Biochemist: What is the target, and where does the binder sit on it?

Structural biologist: It is a DUF6894 family protein from an unclassified Sphingomonas. The site is an exposed strand with a neighbouring loop and helix. All the structures and binding outcomes we discuss are computed, and none is measured.

Biochemist: The target sequence is: MPNYVFRVRTPDNVSHRVQRDELPDLDAAMARAQRFARTLVRNPARRGNREIGGTVDVEIADRAIARLLLSEVAHQIS

The starting design, an 85-residue minibinder, is: MSEEFLEKFLSEVARLLRKYRRLGRNLDIRIEVYPGSLSFELVYRKDPDAPPGESAGESIEFPTVTPENLKNIVDEIDDFLEELQ

Co-folded model of the target and the binder:
């Protein structure tokens, strides 16, 4: 199973929070990324994310293959 | 890189490692020093005995730590470690 990396970037790119997981395919990786993004949007004060203008990147082999905008995720669940 | 900046940052990291000593064996730290800045990475590995890159875990990375952002970065490291406990 491929190793996926989920990289949360602050808008100023100063801070990267990174999670790694082995997942069967891209669909599983995107579902995981959406869940991660929703958690970040709901709990901004607790995670050191100073602004909901950042991104969650889905990476494989050190290459970003998808990007979620936290501002769009916030709109989706508000 | 001023010696005062490096010493201040390292002192803050050491303080946080003592505060969160229960995580000790699960944490890996990487620091690279450049003129005027440093990069800092803190990796939490759920299995401390797994080969590098093989353990499910989390990390927080700061590609560029400077005197201007040092305090905010220390706060973010503190928050990251608190959430792991």
């Amino acid at each position: 199973m491929p190793n996926y990396v989920f990289r949360v970037r602050t808008p100023d790119n100063v801070s990267h929070r990174v999670q790694r997981d082995e997942l069967p395919d891209l669909d599983a990786a995107m579902a995981r990324a959406q869940r991660f993004a929703r958690t970040l949007v709901r709990n901004p004060a607790r995670r050191g994310n100073r602004e909901i203008g950042g991104t969650v990147d889905v990476e494989i082999a050190d290459r970003a293959i998808a990007r979620l905008l936290l501002s769009e995720v916030a709109h989706q669940i508000s | 890189m001023s010696e005062e900046f490096l010493e201040k940052f390292l002192s803050e990291v050491a303080r946080l490692l003592r505060k969160y000593r229960r995580l000790g064996r699960n944490l890996d730290i990487r620091i690279e020093v450049y003129p005027g800045s440093l990069s800092f990475e803190l990796v939490y590995r759920k299995d401390p005995d797994a080969p590098p890159g093989e353990s499910a875990g989390e990390s927080i990375e700061f590609p560029t730590v400077t005197p201007e952002n040092l305090k905010n970065i220390v706060d973010e490291i503190d928050d990251f470690l608190e959430e792991l406990q």

How do they meet?

Structural biologist: Edge to edge. In the binder's third strand, G57, S59 and E61 form backbone hydrogen bonds with target R20, V18 and H16. From its third helix, I73 touches target V14, E76 hydrogen-bonds to target S15, and F80 and E83 engage target R17. This design is our first reference, meaning the best so far, on which each mutant is built and against which it is judged.

Biochemist: What does S59I/D75T do?

Structural biologist: It is predicted to be very harmful. Binder S59 pairs with target V18 and hydrogen-bonds to target R20, while D75, in the third helix, has no steady partner. Isoleucine trades a hydroxyl for greasy bulk, but the mutant has no reliable placement on the target, so the cause stays open.

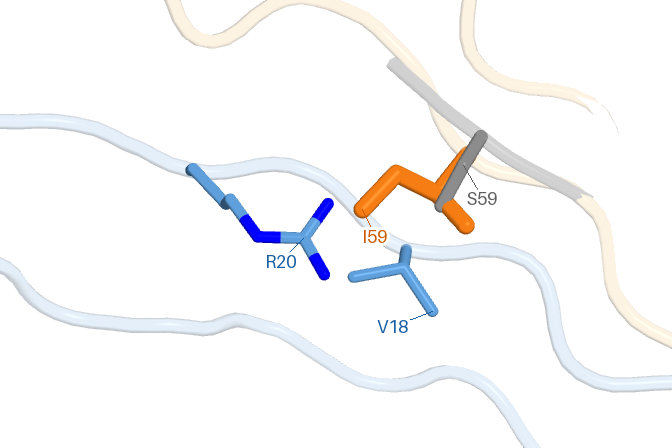
S59I overlaid on the reference pose near target V18 and R20, with the old side chain gray, the new one orange and target residues blue. These views use one predicted model apiece and draw its polar contacts as dashes; the text follows the consensus of the predictions, so the two can differ.

Biochemist: And G57L/E61R/N72R?

Structural biologist: The predicted effect is positive, and this becomes the reference. L57 keeps the backbone bond and adds a side chain against target R20. R61 gives up glutamate's salt bridge to target R7 and contact with V18, but lies against target H16 and hydrogen-bonds to it. In the helix, R72 reaches what asparagine does not, bridging to target D12 and touching V14, despite the like charge of target R46 nearby. The pose shifts, bringing binder S55, A56 and E58 to target R20, D21 and R17, respectively. No single mutation can take the credit.

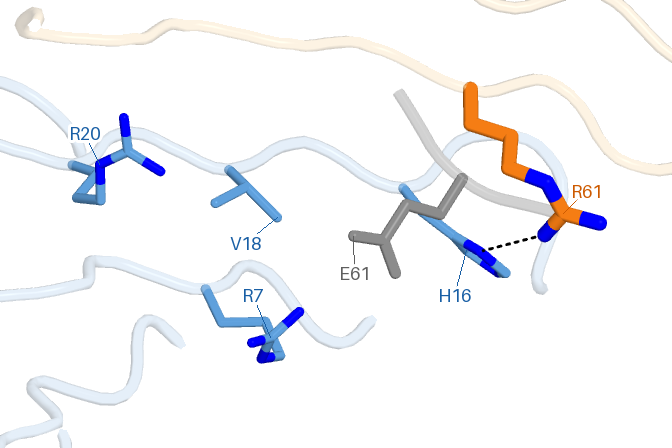
E61R with target R7, H16, V18 and R20.

Biochemist: How does S55G/E58Q compare with that?

Structural biologist: It is predicted to destabilize the complex. Loop position 55 loses its backbone bond to target R20. Q58 still rests on target Q19, but without glutamate's hydrogen bond there or its salt bridge to target R17. Neighbouring contacts loosen too, apparently outweighing a new hydrogen bond from binder D79 to target N43.

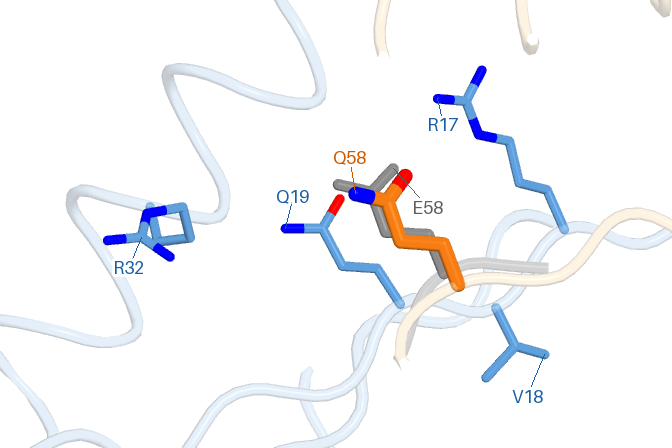
E58Q with target R17, V18, Q19 and R32.

Biochemist: What about Y34K/L57G/R61N?

Structural biologist: The predicted effect is negative. Binder position 34, in the first strand, has no steady target contact either way. The strand pairing survives, but glycine cannot cover target R20, asparagine loses arginine's side-chain hold on target H16, and binder S55 lets go of R20. Those contacts seem to add something beyond the pairing itself.

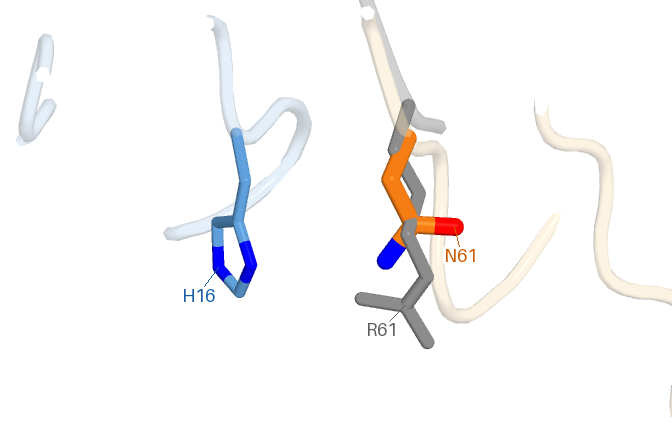
R61N beside target H16.

Biochemist: What happens with S55G/R72Q?

Structural biologist: It is predicted to be strongly harmful. Neutral Q72 loses the salt bridge to target D12 and only grazes V14, while G55 releases target R20. Binder A56, L57 and R61 also shed contacts, although E76 gains a salt bridge to target R46. The lost charge at 72 plausibly matters, since the earlier mutant containing S55G suffers less.

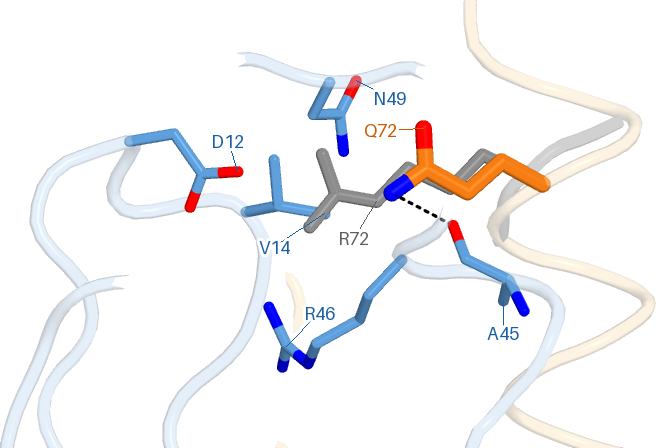
R72Q with target D12, V14, A45, R46 and N49.

Biochemist: And L57E/S59K/R61K?

Structural biologist: That is predicted to destabilize the complex severely. These strand positions pair with target R20, V18 and H16 in the reference, and no dependable pose remains. Lysine at 59 may sit poorly beside an arginine-rich target strand, but the leucine and arginine side chains disappear along with the serine.

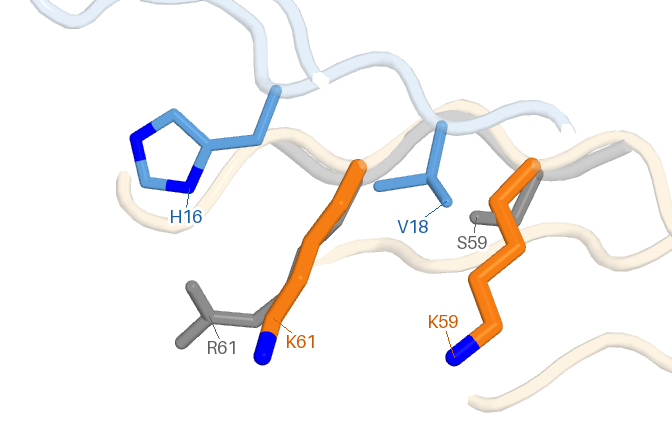
R61K and S59K overlaid on the reference pose near target H16 and V18.

Biochemist: How does D47N/S59K/F62S fare?

Structural biologist: Its predicted effect is strongly negative, with no convincing docking. Binder D47 is a loop residue without a steady partner, so suspicion falls on the strand: the lysine opposite target V18 again, and removal of the F62 ring that lies against target S15.

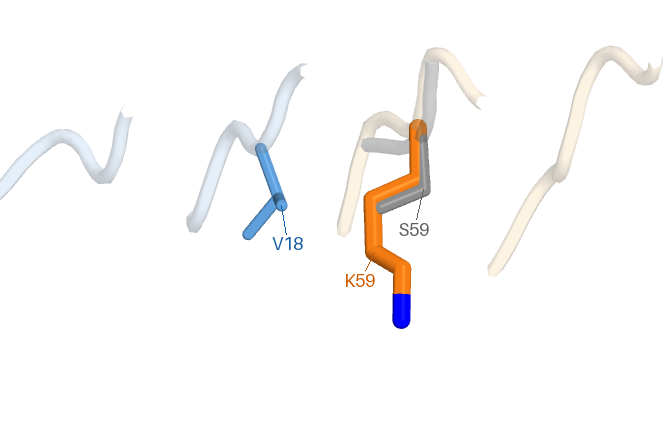
S59K overlaid on the reference pose beside target V18.

Biochemist: What does A56V/F62P do?

Structural biologist: It is predicted to be very harmful. In the reference, loop residue A56 touches target D21 and F62 touches target S15; the mutant cannot be placed with confidence. Proline lacks a backbone amide hydrogen and may distort the pairing strand, though the bulkier valine could contribute.

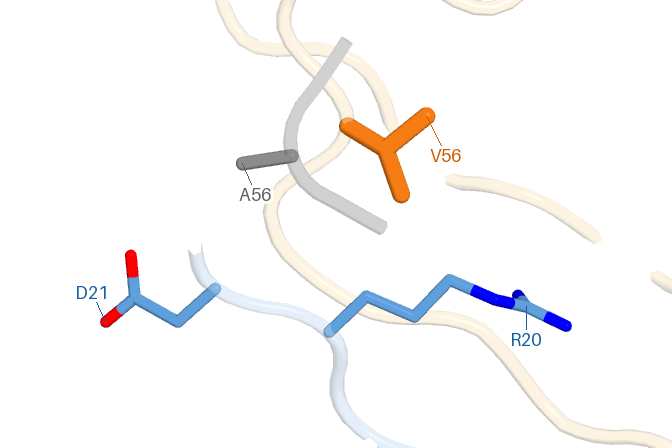
A56V with target R20 and D21.

Biochemist: And S59N/F62K/E76N?

Structural biologist: The predicted effect is heavily negative, and the pose is uncertain. Besides altering the residue opposite target V18, this changes both F62 and helix residue E76, which meet target S15 by packing and hydrogen bonding. Disturbing that patch from strand and helix together is a plausible cause.

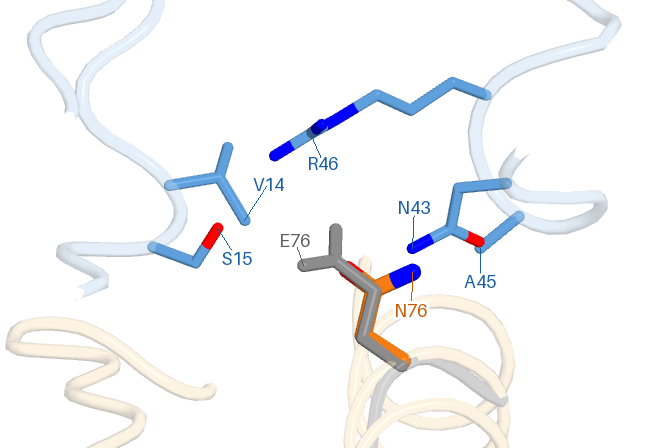
E76N overlaid on the reference pose near target V14, S15, N43, A45 and R46.

Biochemist: What about A56P/S59E/P67E?

Structural biologist: It is predicted to destabilize the complex greatly, leaving no trustworthy pose. A56 lies against target D21, S59 pairs with target V18, and P67 has no steady contact. Adding a proline to one binder loop and removing one from another could alter the backbone, but the glutamate's effect cannot be separated here.

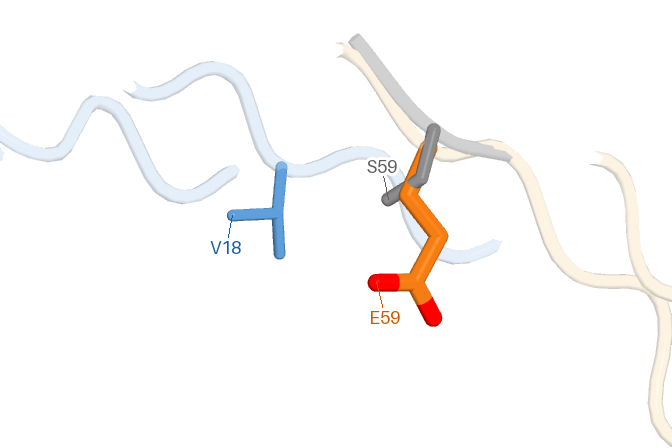
S59E beside target V18.

Biochemist: How about R61N/D75Q/D79S?

Structural biologist: That is predicted to be severely harmful, with no settled placement. It removes the arginine that holds target H16, along with helix aspartates near target N43, P44 and A45. The earlier mutant containing R61N still docks, so losing negative charge near target R46 and R47 may add to the damage.

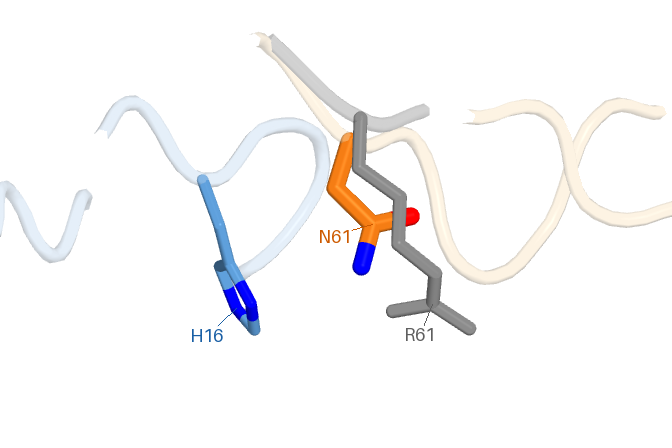
R61N next to target H16.

Biochemist: What does E54S/S55G do?

Structural biologist: It is predicted to stabilize the complex greatly, and becomes the reference. Where E54 only brushes target R20, S54 makes a backbone hydrogen bond to it, and G55 keeps the one serine makes. A smaller residue followed by a flexible glycine may let the loop settle around the arginine. S55G also occurs in two losing mutants, where that bond is lost, so its behaviour seems to depend on the accompanying mutations.

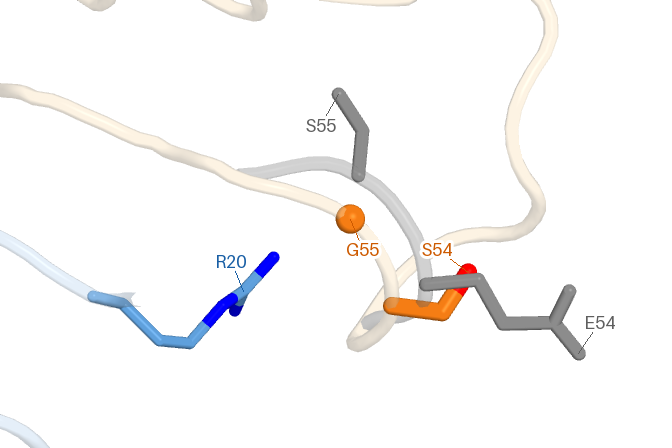
S55G and E54S beside target R20.

Biochemist: And L57H/E76Y/E83W?

Structural biologist: The predicted effect is strongly negative, and no reliable pose emerges. L57 covers target R20, E76 hydrogen-bonds to target S15, and E83 bridges to target R17 while touching T39. Large aromatics remove the helix's carboxylates at these positions and may crowd a polar surface.

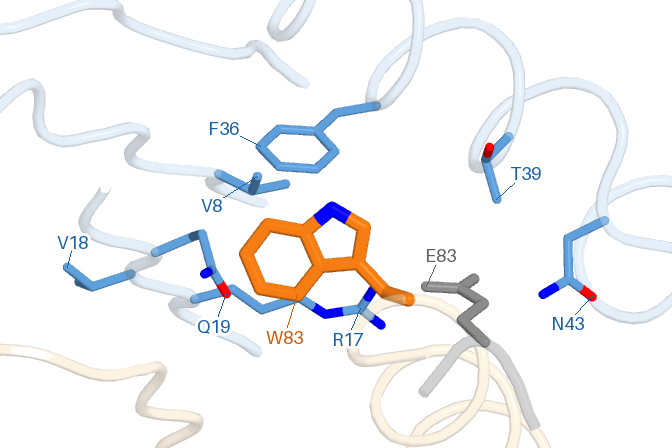
E83W amid target residues including R17, F36, T39 and N43.

Biochemist: What happens with P63I/D75P/E76S?

Structural biologist: It is predicted to be very harmful. In this reference, loop residue P63 rests on target H16, D75 forms a salt bridge with target R47, and E76 bonds to target S15. All those side chains change, and proline may kink the helix, though there is no dependable pose to confirm it.

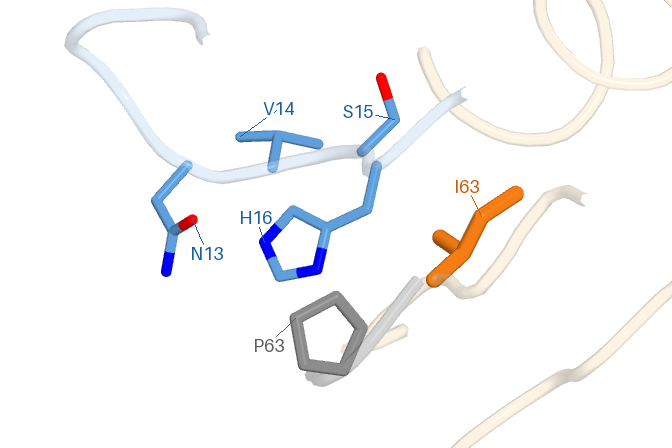
P63I overlaid on the reference pose near target N13, V14, S15 and H16.

Biochemist: How does L57G/R61E/D75E do?

Structural biologist: It is predicted to destabilize the complex. Restoring the starting residues at 57 and 61 recovers E61's contacts with target R7 and V18, and S59's bond to target R20. But the side-chain hold on target H16 goes, as do the leucine and loop contacts with R20 and E58's hydrogen bond to target Q19. E75 also loses aspartate's bridge to target R47. Reaching R7 appears a poor trade.

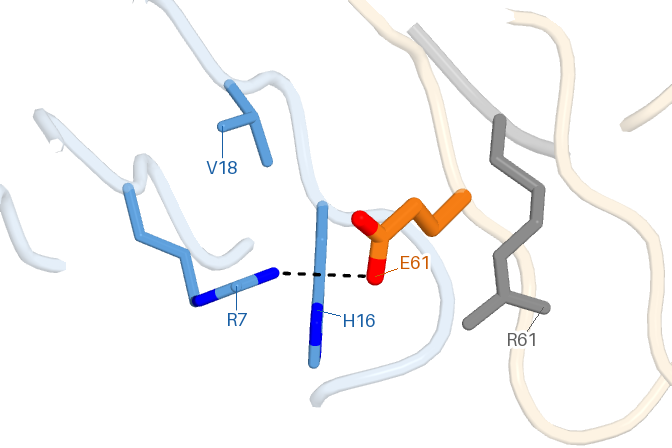
R61E with target R7, H16 and V18.

Biochemist: And E58R/S59T/F62M?

Structural biologist: The predicted effect is sharply negative, without a credible pose. E58 pairs with target R17 and hydrogen-bonds to Q19, so arginine there could turn attraction into repulsion. The mutations opposite target V18 and S15 may share the blame.

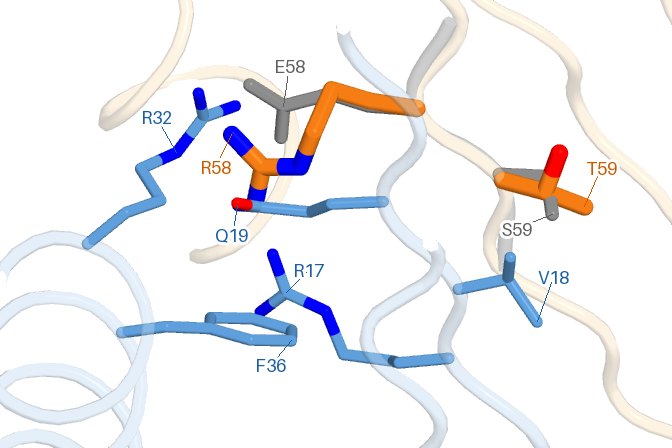
E58R and S59T overlaid on the reference pose near target R17, V18, Q19, R32 and F36.

Biochemist: What about A56S/L57M/F62L?

Structural biologist: It is predicted to be strongly harmful. Yet S56 still skims target R20 and D21, M57 keeps leucine's contacts with R20, and L62 still meets target S15. Binder E76 loses its hydrogen bond to S15, but the contacts do not explain so large a drop.

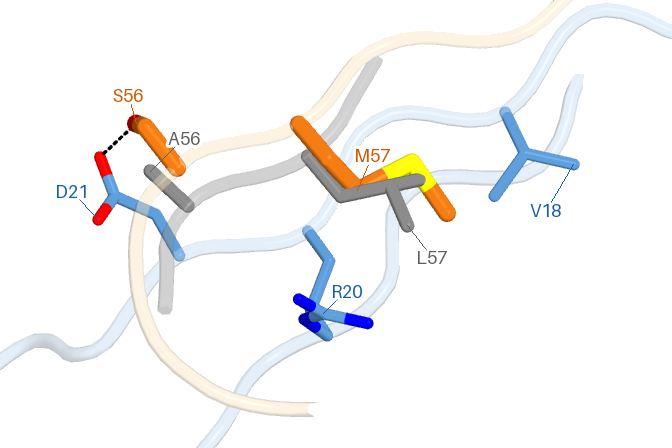
L57M and A56S with target V18, R20 and D21.

Biochemist: What does S59E/N69H/D75E do?

Structural biologist: It is predicted to be helpful, and becomes the reference. Loop residue H69 leans on target V14, where asparagine has no steady contact. E59 keeps the backbone bond to target V18, and E75 rests against target R47 in place of the salt bridge. The added packing may help, as may negative charge near the target's arginines, but neither is isolated. Serine is evidently not essential at 59.

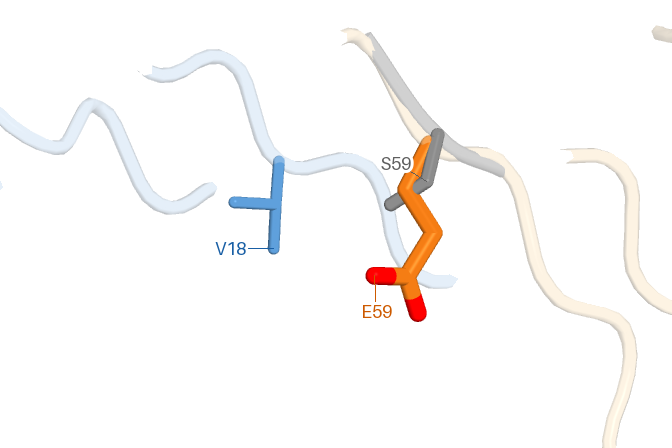
S59E next to target V18.

Biochemist: And A56Y/E58K/F62D?

Structural biologist: That is predicted to destabilize the complex severely, with no reliable docking. A56 touches target D21, E58 bonds to target Q19, and F62 now covers target V14 and S15. Bulk in the loop, positive charge near target R17 and a carboxylate replacing a packed ring could each be responsible.

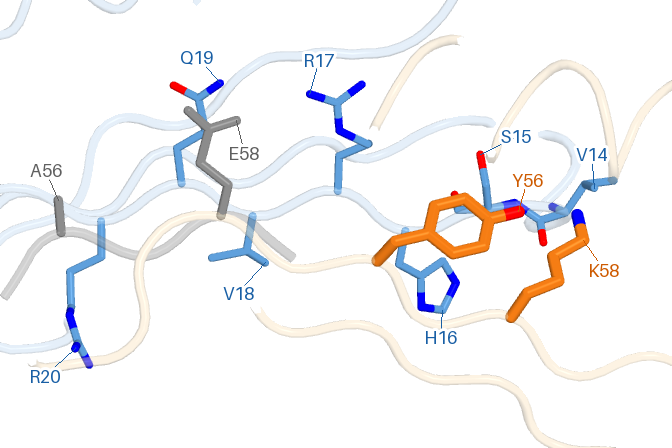
E58K and A56Y overlaid on the reference pose along target V14 through R20.

Biochemist: Which design comes out best overall?

Structural biologist: The one carrying E54S/S55G/G57L/S59E/E61R/N69H/N72R/D75E. Together these mutations are predicted to stabilize the complex greatly relative to the start, and the modelled interface is confident.

Its sequence is: MSEEFLEKFLSEVARLLRKYRRLGRNLDIRIEVYPGSLSFELVYRKDPDAPPGSGALEEIRFPTVTPEHLKRIVEEIDDFLEELQ

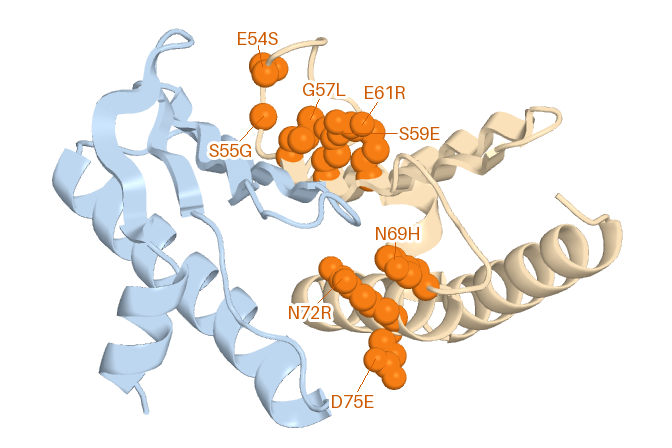
The whole final complex, with the target pale blue, the binder pale orange and side chains that differ from the start as orange spheres.

Biochemist: So what does this target want from a binder?

Structural biologist: The predictions favor a strand whose backbone at 57, 59 and 61 pairs with target R20, V18 and H16. Along it, they favor leucine at 57 against R20, arginine at 61 against H16, glutamate at 58 by target Q19, and phenylalanine at 62 over target V14 and S15, with serine or glutamate at 59. Small residues at 54 to 56 suit the approach to target R20 and D21.

Beyond the strand, they favor histidine at 69 on target V14, arginine at 72 for target D12, and an acidic helix face: E76 for target S15, E75 and D79 near target R46 and R47, and E83 for target R17. Binder I60 and F80 also lie against R17, but are never varied.

They disfavor mutants with positive charge at 58 or 59, replacements for F62, bulk at 56, aromatics in place of the helix acids, or new prolines along the interface. Every mutant combines mutations, so these preferences for individual positions remain inferences.